# Substitutions in a minibinder for a Kibdelosporangium DUF3710 protein

The target was a DUF3710 domain-containing protein from Kibdelosporangium.

Target sequence: MKWFRRRNRDTPTPSGPYDVRDAPDDGVSRLDLGSVRIPVEPGTELRVELSPDHTEVRAVHLQTGLGQCTVSAYAASPAGGLWPEVCSDLLDLPPSMESARAERGEWGREIVGERDGMVIRFIGIDGPGWMVRGVAVTKPSSAAKIAAALRDIMRATIVVRGNDDLPDRTPLPITLPDEMARHL

Starting minibinder sequence: MDDDLKDLLNSALKILAKKNKGKITIPGDIEIEGDKATVRLRIIDEEDGEEEEVTLIVTKDPVTYIFTLKKK

Modelled complex:
């Protein structure tokens, strides 16, 4: 009789962010934005940011009681390594940030900075052919809570790379669901 | 409101009105704060007749257009 230490049904289900090819059947309600499918509770305020010429969706921001969260995906090398490069860029302090420091997080470095009295946190994860990035913006008193909320969102996010041949760092397209798009 | 911000706001409202066949109302005032204009809109969905509230935020420097919706 063979003995078993562990079996697949007893092993915790892997958490995300997920590549769409590994998407779970978990019953989670997600907002489908084409390149990312993001867990969003009913009643969540969404802010849709358009390009200046109104032809493209740049981002969909989730407005929560803790502040704003945004999850975006980018084309990246299957070998990985894009998020560490982005961290280096952020630590060089782009003009839009007044300060920046690195912290260790669940998937690697997180960058925390400040602008206009707000705390901004960047969380990134490299995946097969993509990088997903979460950004949280909040007042200092909520910084730890929104970071936890952003990580929860990213753990349930599905990334859809698609088949287009895109340069590294190219934002993956955002497509609004029809019910959102017809009014905008 | 400065002329550039007014022009950006009017451009966005024109696009929305055309997209929604003119079924947009503005129940309140336009709010101005620095380089930002905020207006609340009511849009009537032609398929089910329900009103949807959308907040439009227009900024200058940089130019952005942000539409606020609720997840159903």
């Amino acid at each position: 009789m063979k003995w078993f230490r562990r079996r697949n049904r007893d092993t915790p289900t892997p958490s995300g962010p997920y590549d769409v090819r590994d998407a779970p059947d978990d019953g989670v309600s997600r907002l489908d934005l084409g390149s990312v499918r993001i867990p969003v509770e009913p009643g969540t305020e969404l802010r849709v940011e358009l390009s200046p010429d109104h032809t493209e969706v740049r981002a969909v921001h989730l407005q929560t009681g803790l502040g704003q969260c945004t999850v975006s995906a980018y084309a990246a090398s299957p070998a990985g390594g894009l998020w560490p490069e982005v961290c280096s860029d952020l630590l060089d302090l782009p003009p839009s940030m007044e300060s920046a420091r690195a912290e260790r997080g669940e998937w690697g470095r997180e960058i925390v900075g400040e602008r206009d009295g707000m705390v901004i946190r960047f969380i990134g994860i490299d995946g097969p052919g993509w990088m997903v990035r979460g950004v949280a913006v909040t007042k200092p008193s909520s910084a730890a809570k929104i970071a936890a909320a952003l990580r929860d969102i990213m753990r349930a996010t599905i990334v859809v790379r698609g088949n287009d041949d895109l340069p590294d760092r190219t934002p993956l397209p955002i497509t609004l669901p029809d019910e959102m798009a017809r009014h905008l | 409101m400065d002329d550039d911000l007014k022009d950006l706001l009017n451009s966005a409202l024109k696009i929305l009105a055309k997209k929604n066949k003119g079924k947009i109302t503005i129940p309140g005032d336009i709010e101005i704060e620095g380089d930002k204009a905020t207006v609340r809109l009511r849009i009537i969905d032609e398929e089910d007749g329900e009103e949807e509230e959308v907040t439009l935020i227009v900024t200058k420097d940089p130019v952005t257009y942000i539409f606020t919706l609720k997840k159903k």

All structures and binding effects described here were computed, and none was measured in an experiment.

## A12E

Ala12, in the binder's first helix, only grazed His54 in a target loop. With glutamate in its place, the modelled interface deteriorated sharply. The variant had no reliable binding pose, so there were no contacts to explain the loss, and the starting design remained the baseline.

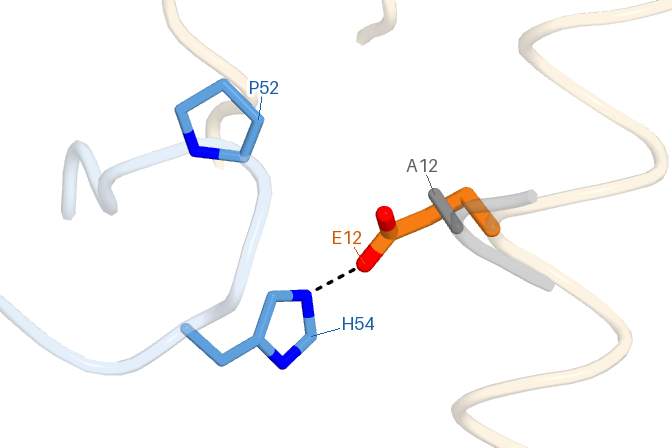
A12E near target Pro52 and His54, with the old side chain in gray, the new one in orange and target residues in blue. Each close-up shows one of several predicted models, with close polar atoms joined by dashes; the text follows the consensus of the predictions, so the two can differ.

## I15H

One turn along the same helix, Ile15 rested against the target's His54. Predicted binding was stronger with histidine, and this variant became the baseline. His15 kept the contact, while the binder's distant Lys71 picked up one with target Pro42. A polar ring may suit the neighboring histidine better than a purely hydrocarbon side chain does.

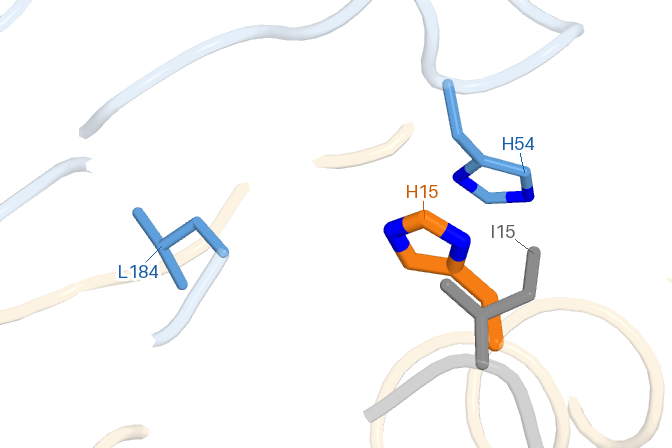
I15H beside His54 and Leu184 of the target.

## F67M

Phe67, on the binder's fourth strand, made a backbone pairing with target Val48 and packed against target Leu50 and Leu184. The methionine variant underperformed badly in silico and was dropped.

The binder shifted, leaving Met67 paired with target Leu46 and touching target Met180. Binder Tyr65 lost its pairing with target Leu50, and new contacts elsewhere did not compensate. A flexible methionine probably fills this hydrophobic surface less well than a broad, rigid ring.

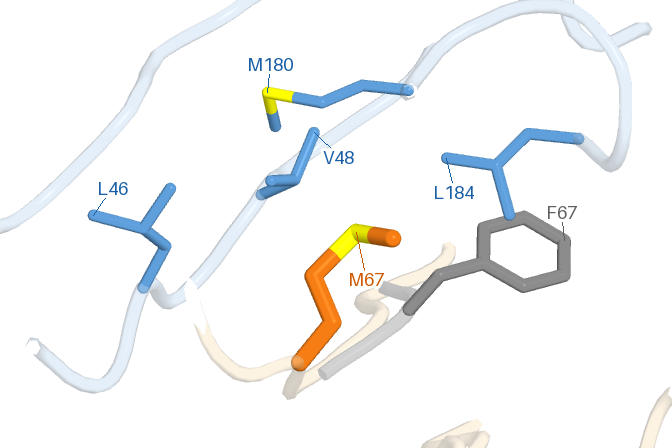
F67M with target Leu46, Val48, Met180 and Leu184, the old binder laid onto the new pose.

## N20L

Asn20, in the binder's first helix, hydrogen-bonded to both the backbone and the side chain of target His183 and also lay against it. Leucine was computed to be highly unfavorable, leaving the baseline unchanged. No dependable pose emerged. Leucine is close to asparagine in size but has no polar side-chain atoms, so losing those hydrogen bonds is a plausible cause.

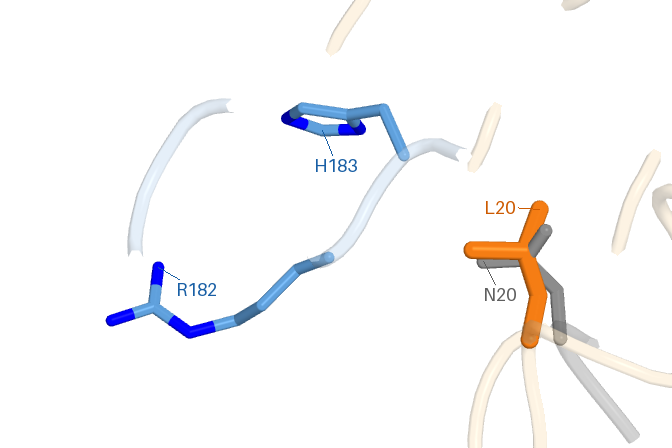
N20L next to the target's Arg182 and His183.

## N20T

Threonine offered a small polar side chain in place of Asn20 and its hydrogen bonds to target His183. The modelled interaction got weaker, and asparagine stayed. Thr20 still bonded to the histidine, as did the binder's Glu52 now, but it missed the target backbone, perhaps because it was too short. Binder Thr68 and Lys71 also lost some packing.

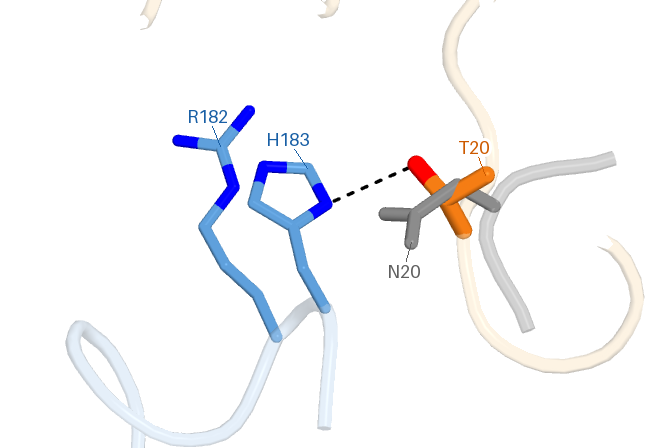
N20T shown with target Arg182 and His183.

## Y65F

The binder's Tyr65 paired through its backbone with target Leu50 and leaned on target Pro52 and His54. Phenylalanine, which removes only the hydroxyl, made predicted binding much weaker and was not kept. The variant could not be placed on the target with confidence. No hydrogen bond from that hydroxyl to the target had been evident, so the contacts do not account for so large an effect.

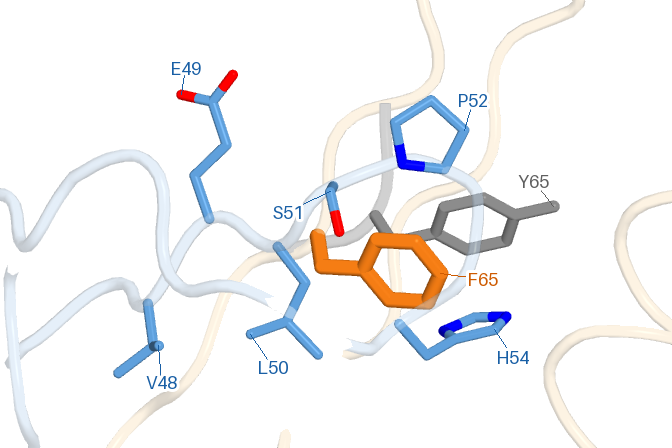
Y65F laid onto the earlier design's pose, near target Val48, Glu49, Leu50, Ser51, Pro52 and His54.

## N20Q

Glutamine lengthened the binder's Asn20 by one carbon, preserving the amide that had engaged the backbone and side chain of target His183. The modelled interface deteriorated substantially, so the baseline stood. Gln20 reached the backbone of target Arg182 and His183 but no longer bonded to the histidine ring, although binder Glu52 did. The exact position of the amide apparently mattered as much as its chemistry.

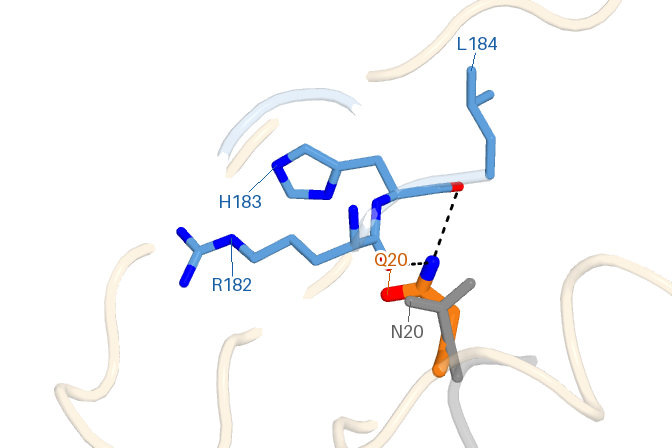
N20Q alongside target Arg182, His183 and Leu184.

## I66R

Ile66, on the binder's fourth strand, lay against the side chains of target Arg47 and Glu49. Arginine here underperformed by a wide margin in silico and was discarded. No credible pose was found. Although Glu49 offered a possible charge partner, repulsion from Arg47 may have outweighed it, and the strand also lost a branched residue that favors sheet structure.

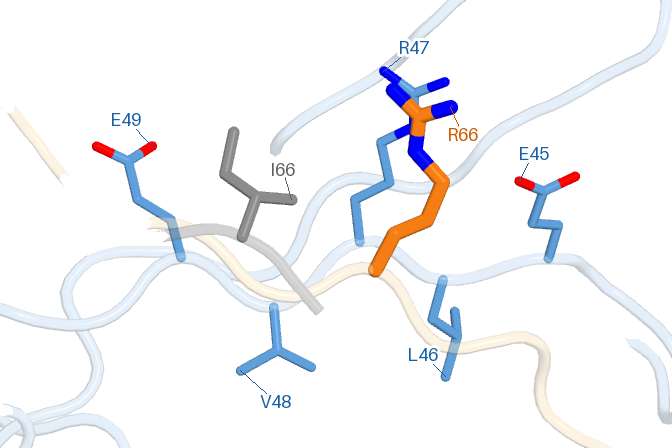
I66R laid onto the earlier design's pose, with the target strand from Glu45 to Glu49.

## I43L

On the binder's second strand, Ile43 touched target His183. Swapping it for leucine left predicted binding essentially unchanged, and the baseline kept isoleucine. Leu43 made the same contact, suggesting that this spot was indifferent to where the side chain branched.

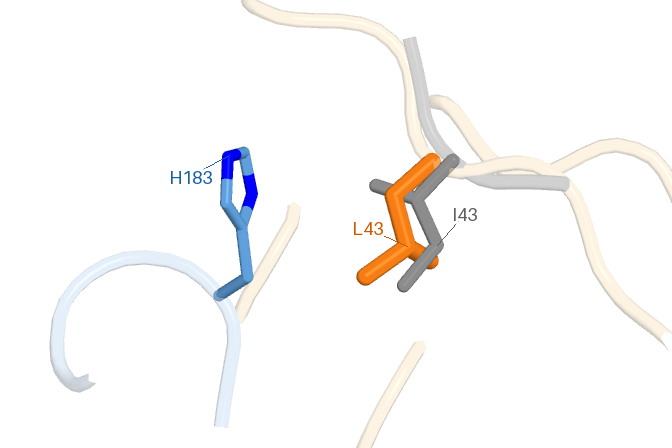
I43L against the target's His183.

## Y65H

Histidine put a smaller, more polar ring in place of binder Tyr65, which paired with target Leu50 and contacted target Pro52 and His54. The substitution was computed to be strongly unfavorable, and tyrosine was retained. Again there was no trustworthy pose. Since phenylalanine had fared similarly, an aromatic ring alone seemed insufficient, and tyrosine's full length or its hydroxyl may have been needed.

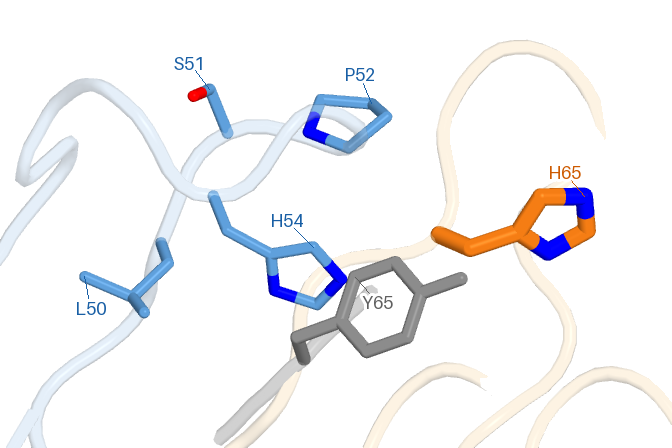
Y65H laid onto the earlier design's pose, beside target Leu50, Ser51, Pro52 and His54.

## A12E with His15 present

Glutamate again replaced the binder's Ala12, which only brushed target His54, this time in a baseline carrying I15H. The modelled interface improved, and the variant became the new baseline.

Glu12 hydrogen-bonded to target His54 and packed against it, and the whole binder shifted. Binder Asp61 gained a contact with target Pro52 and a salt bridge to target Arg58, while binder Pro62 met target Glu49. Binder Tyr65 gave up its pairing with target Leu50, suggesting that the strand had slid along its partner.

Only His15 distinguished this variant from the earlier A12E, so the benefit appeared to depend on it. Perhaps it helped settle a pose in which the carboxylate could reach His54.

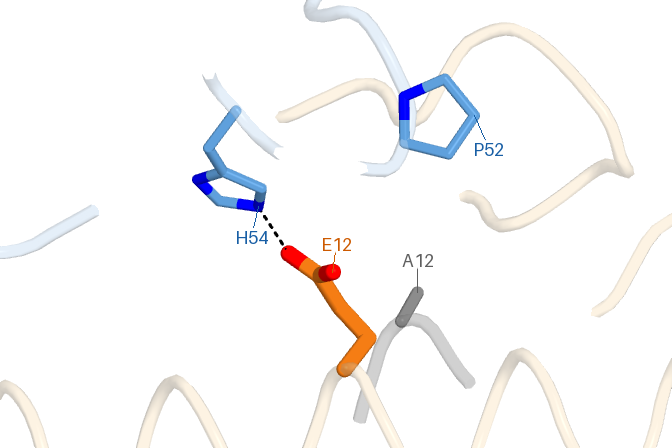
A12E in the His15 background, near target Pro52 and His54.

## E12Y

Tyrosine replaced the binder's Glu12, which had been hydrogen-bonded to target His54. The modelled interaction got much weaker, and glutamate stayed. Tyr12 packed against target Leu50 and His54 but formed no hydrogen bond there. Binder Asn20 also lost its bonds to target His183, and binder Asp61 its salt bridge to target Arg58. The bulky ring probably nudged the binder away from these polar partners.

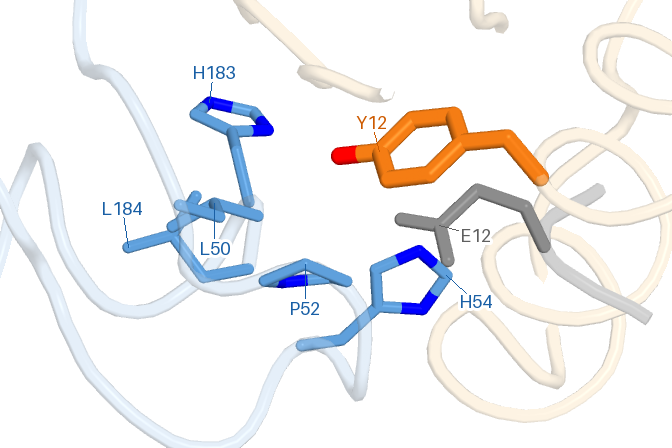
E12Y among target Leu50, Pro52, His54, His183 and Leu184.

## P62E

Pro62, at the start of the binder's fourth strand, contacted target Glu49. The glutamate variant outperformed the baseline in silico and took its place.

Glu62 formed a salt bridge with target Arg58, despite sitting close to the like charge of target Glu49. Binder Asp61 traded its own salt bridge for a backbone hydrogen bond to Arg58 and left target Pro52, while binder Tyr65 left target His54. The new charge pair may have helped, as may the removal of proline, which constrains a strand and lacks a backbone NH.

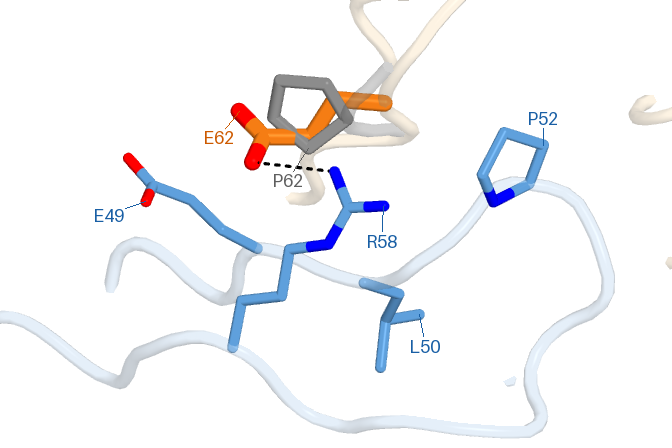
P62E with target Glu49, Leu50, Pro52 and Arg58.

## L69M

In the current pose, the binder's Leu69 touched target Val40 and paired through its backbone with target Gly43 and Thr44. Methionine was computed to be about neutral and was not adopted. Met69 kept those interactions and also reached target Leu46. Either hydrophobic side chain seemed adequate, and the added contact brought no clear benefit.

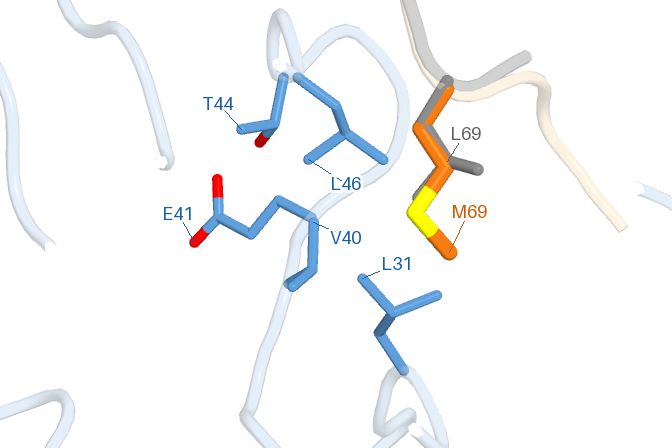
L69M near target Leu31, Val40, Glu41, Thr44 and Leu46.

## D61T

Asp61, in the binder loop preceding the fourth strand, used its backbone to hydrogen-bond to target Arg58. With threonine, the modelled interface held steady, as did the baseline. Thr61 made the same bond, which likely explains why the negative side chain was dispensable.

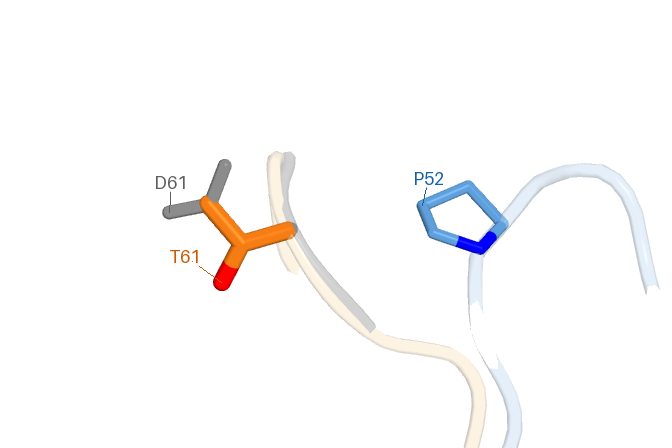
D61T close to the target's Pro52.

## N20Y

A large aromatic side chain took the place of binder Asn20, still hydrogen-bonded to the backbone and ring of target His183. Predicted binding was weaker with tyrosine, so it was set aside.

Tyr20 packed against target Arg182 and His183 and bonded to their backbone, while binder Asp45 and Glu52 gained contacts with the same residues. Like glutamine, however, it made no hydrogen bond to the histidine ring. The extra contacts apparently could not replace asparagine's fit.

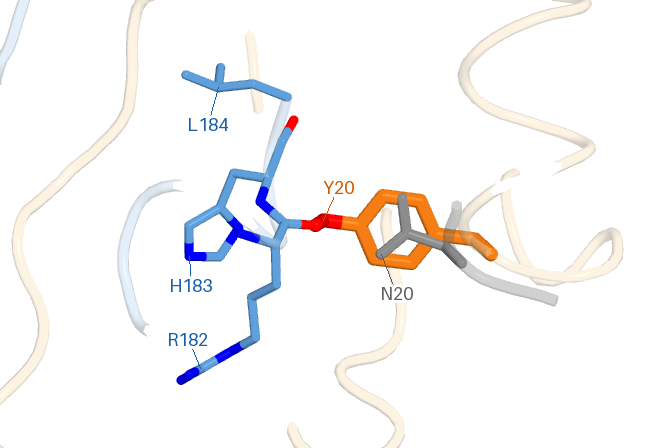
N20Y beside target Arg182, His183 and Leu184.

## T64V

Thr64, on the binder's fourth strand, rested on target Arg47. Valine, similar in shape but without the hydroxyl, performed about equally in silico, and threonine was kept. Val64 touched target Arg47 and Glu49, while binder Glu62 lost its contact with Glu49 and its salt bridge to target Arg58. Either the changes offset each other or that salt bridge contributed little.

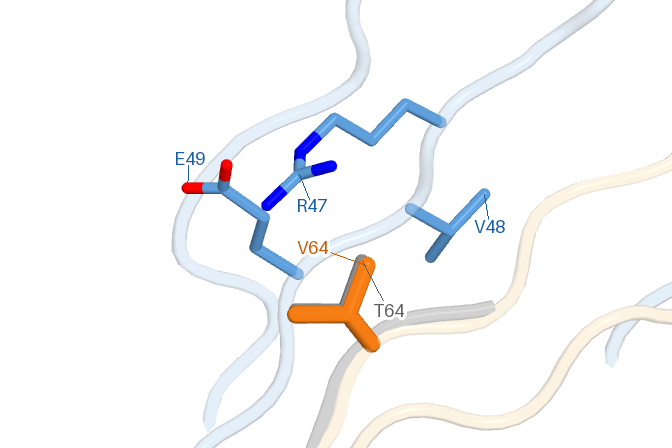
T64V over target Arg47, Val48 and Glu49.

## The best design

The best design carried A12E+I15H+P62E. It far outperformed the starting design in silico, and its interface was predicted with confidence.

Final sequence: MDDDLKDLLNSELKHLAKKNKGKITIPGDIEIEGDKATVRLRIIDEEDGEEEEVTLIVTKDEVTYIFTLKKK

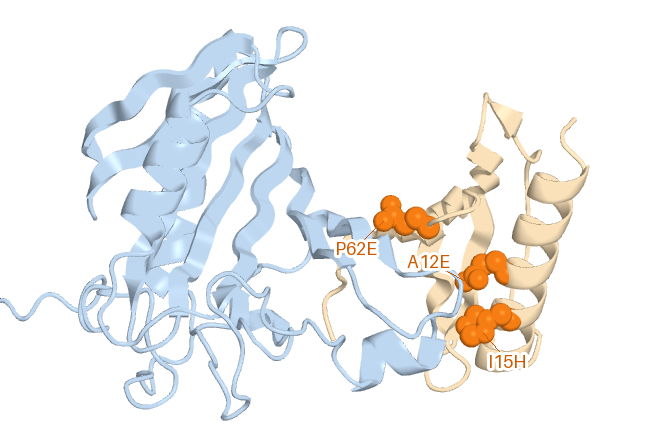
The whole final complex, with the target in pale blue, the binder in pale orange and side chains that differ from the start as orange spheres.

## What this target wants from a binder

The predictions favored a binder strand paired with the target's stretch from Gly43 to Leu50. In the best design, binder Val63, Tyr65, Phe67 and Leu69 made those backbone bonds, in a register two residues away from the starting one. Tyr65 covered target Leu50 and Leu184, and Phe67 covered target Leu46, Val48 and Met180. Tyr65, Ile66 and Phe67 look worth preserving, although their replacements were tried only before the baseline's pose shifted.

The binder's first helix supplied the other main surface. Near target His54, the models preferred histidine at position 15 and, with it present, glutamate at 12. Binder His15, Leu16 and Lys19 packed around target Leu184. At position 20 the preference was for asparagine, the only residue tried that hydrogen-bonded to both the backbone and the side chain of target His183.

Near target Arg58, glutamate was favored over proline at binder position 62, while positions 43, 61, 64 and 69 tolerated the modest changes tried. The predictions argued against a bulky ring at 12, a nonpolar, shorter or longer side chain at 20, phenylalanine or histidine at 65, arginine at 66 and methionine at 67. They also favored judging each substitution in its current background, since A12E had opposite effects with and without His15.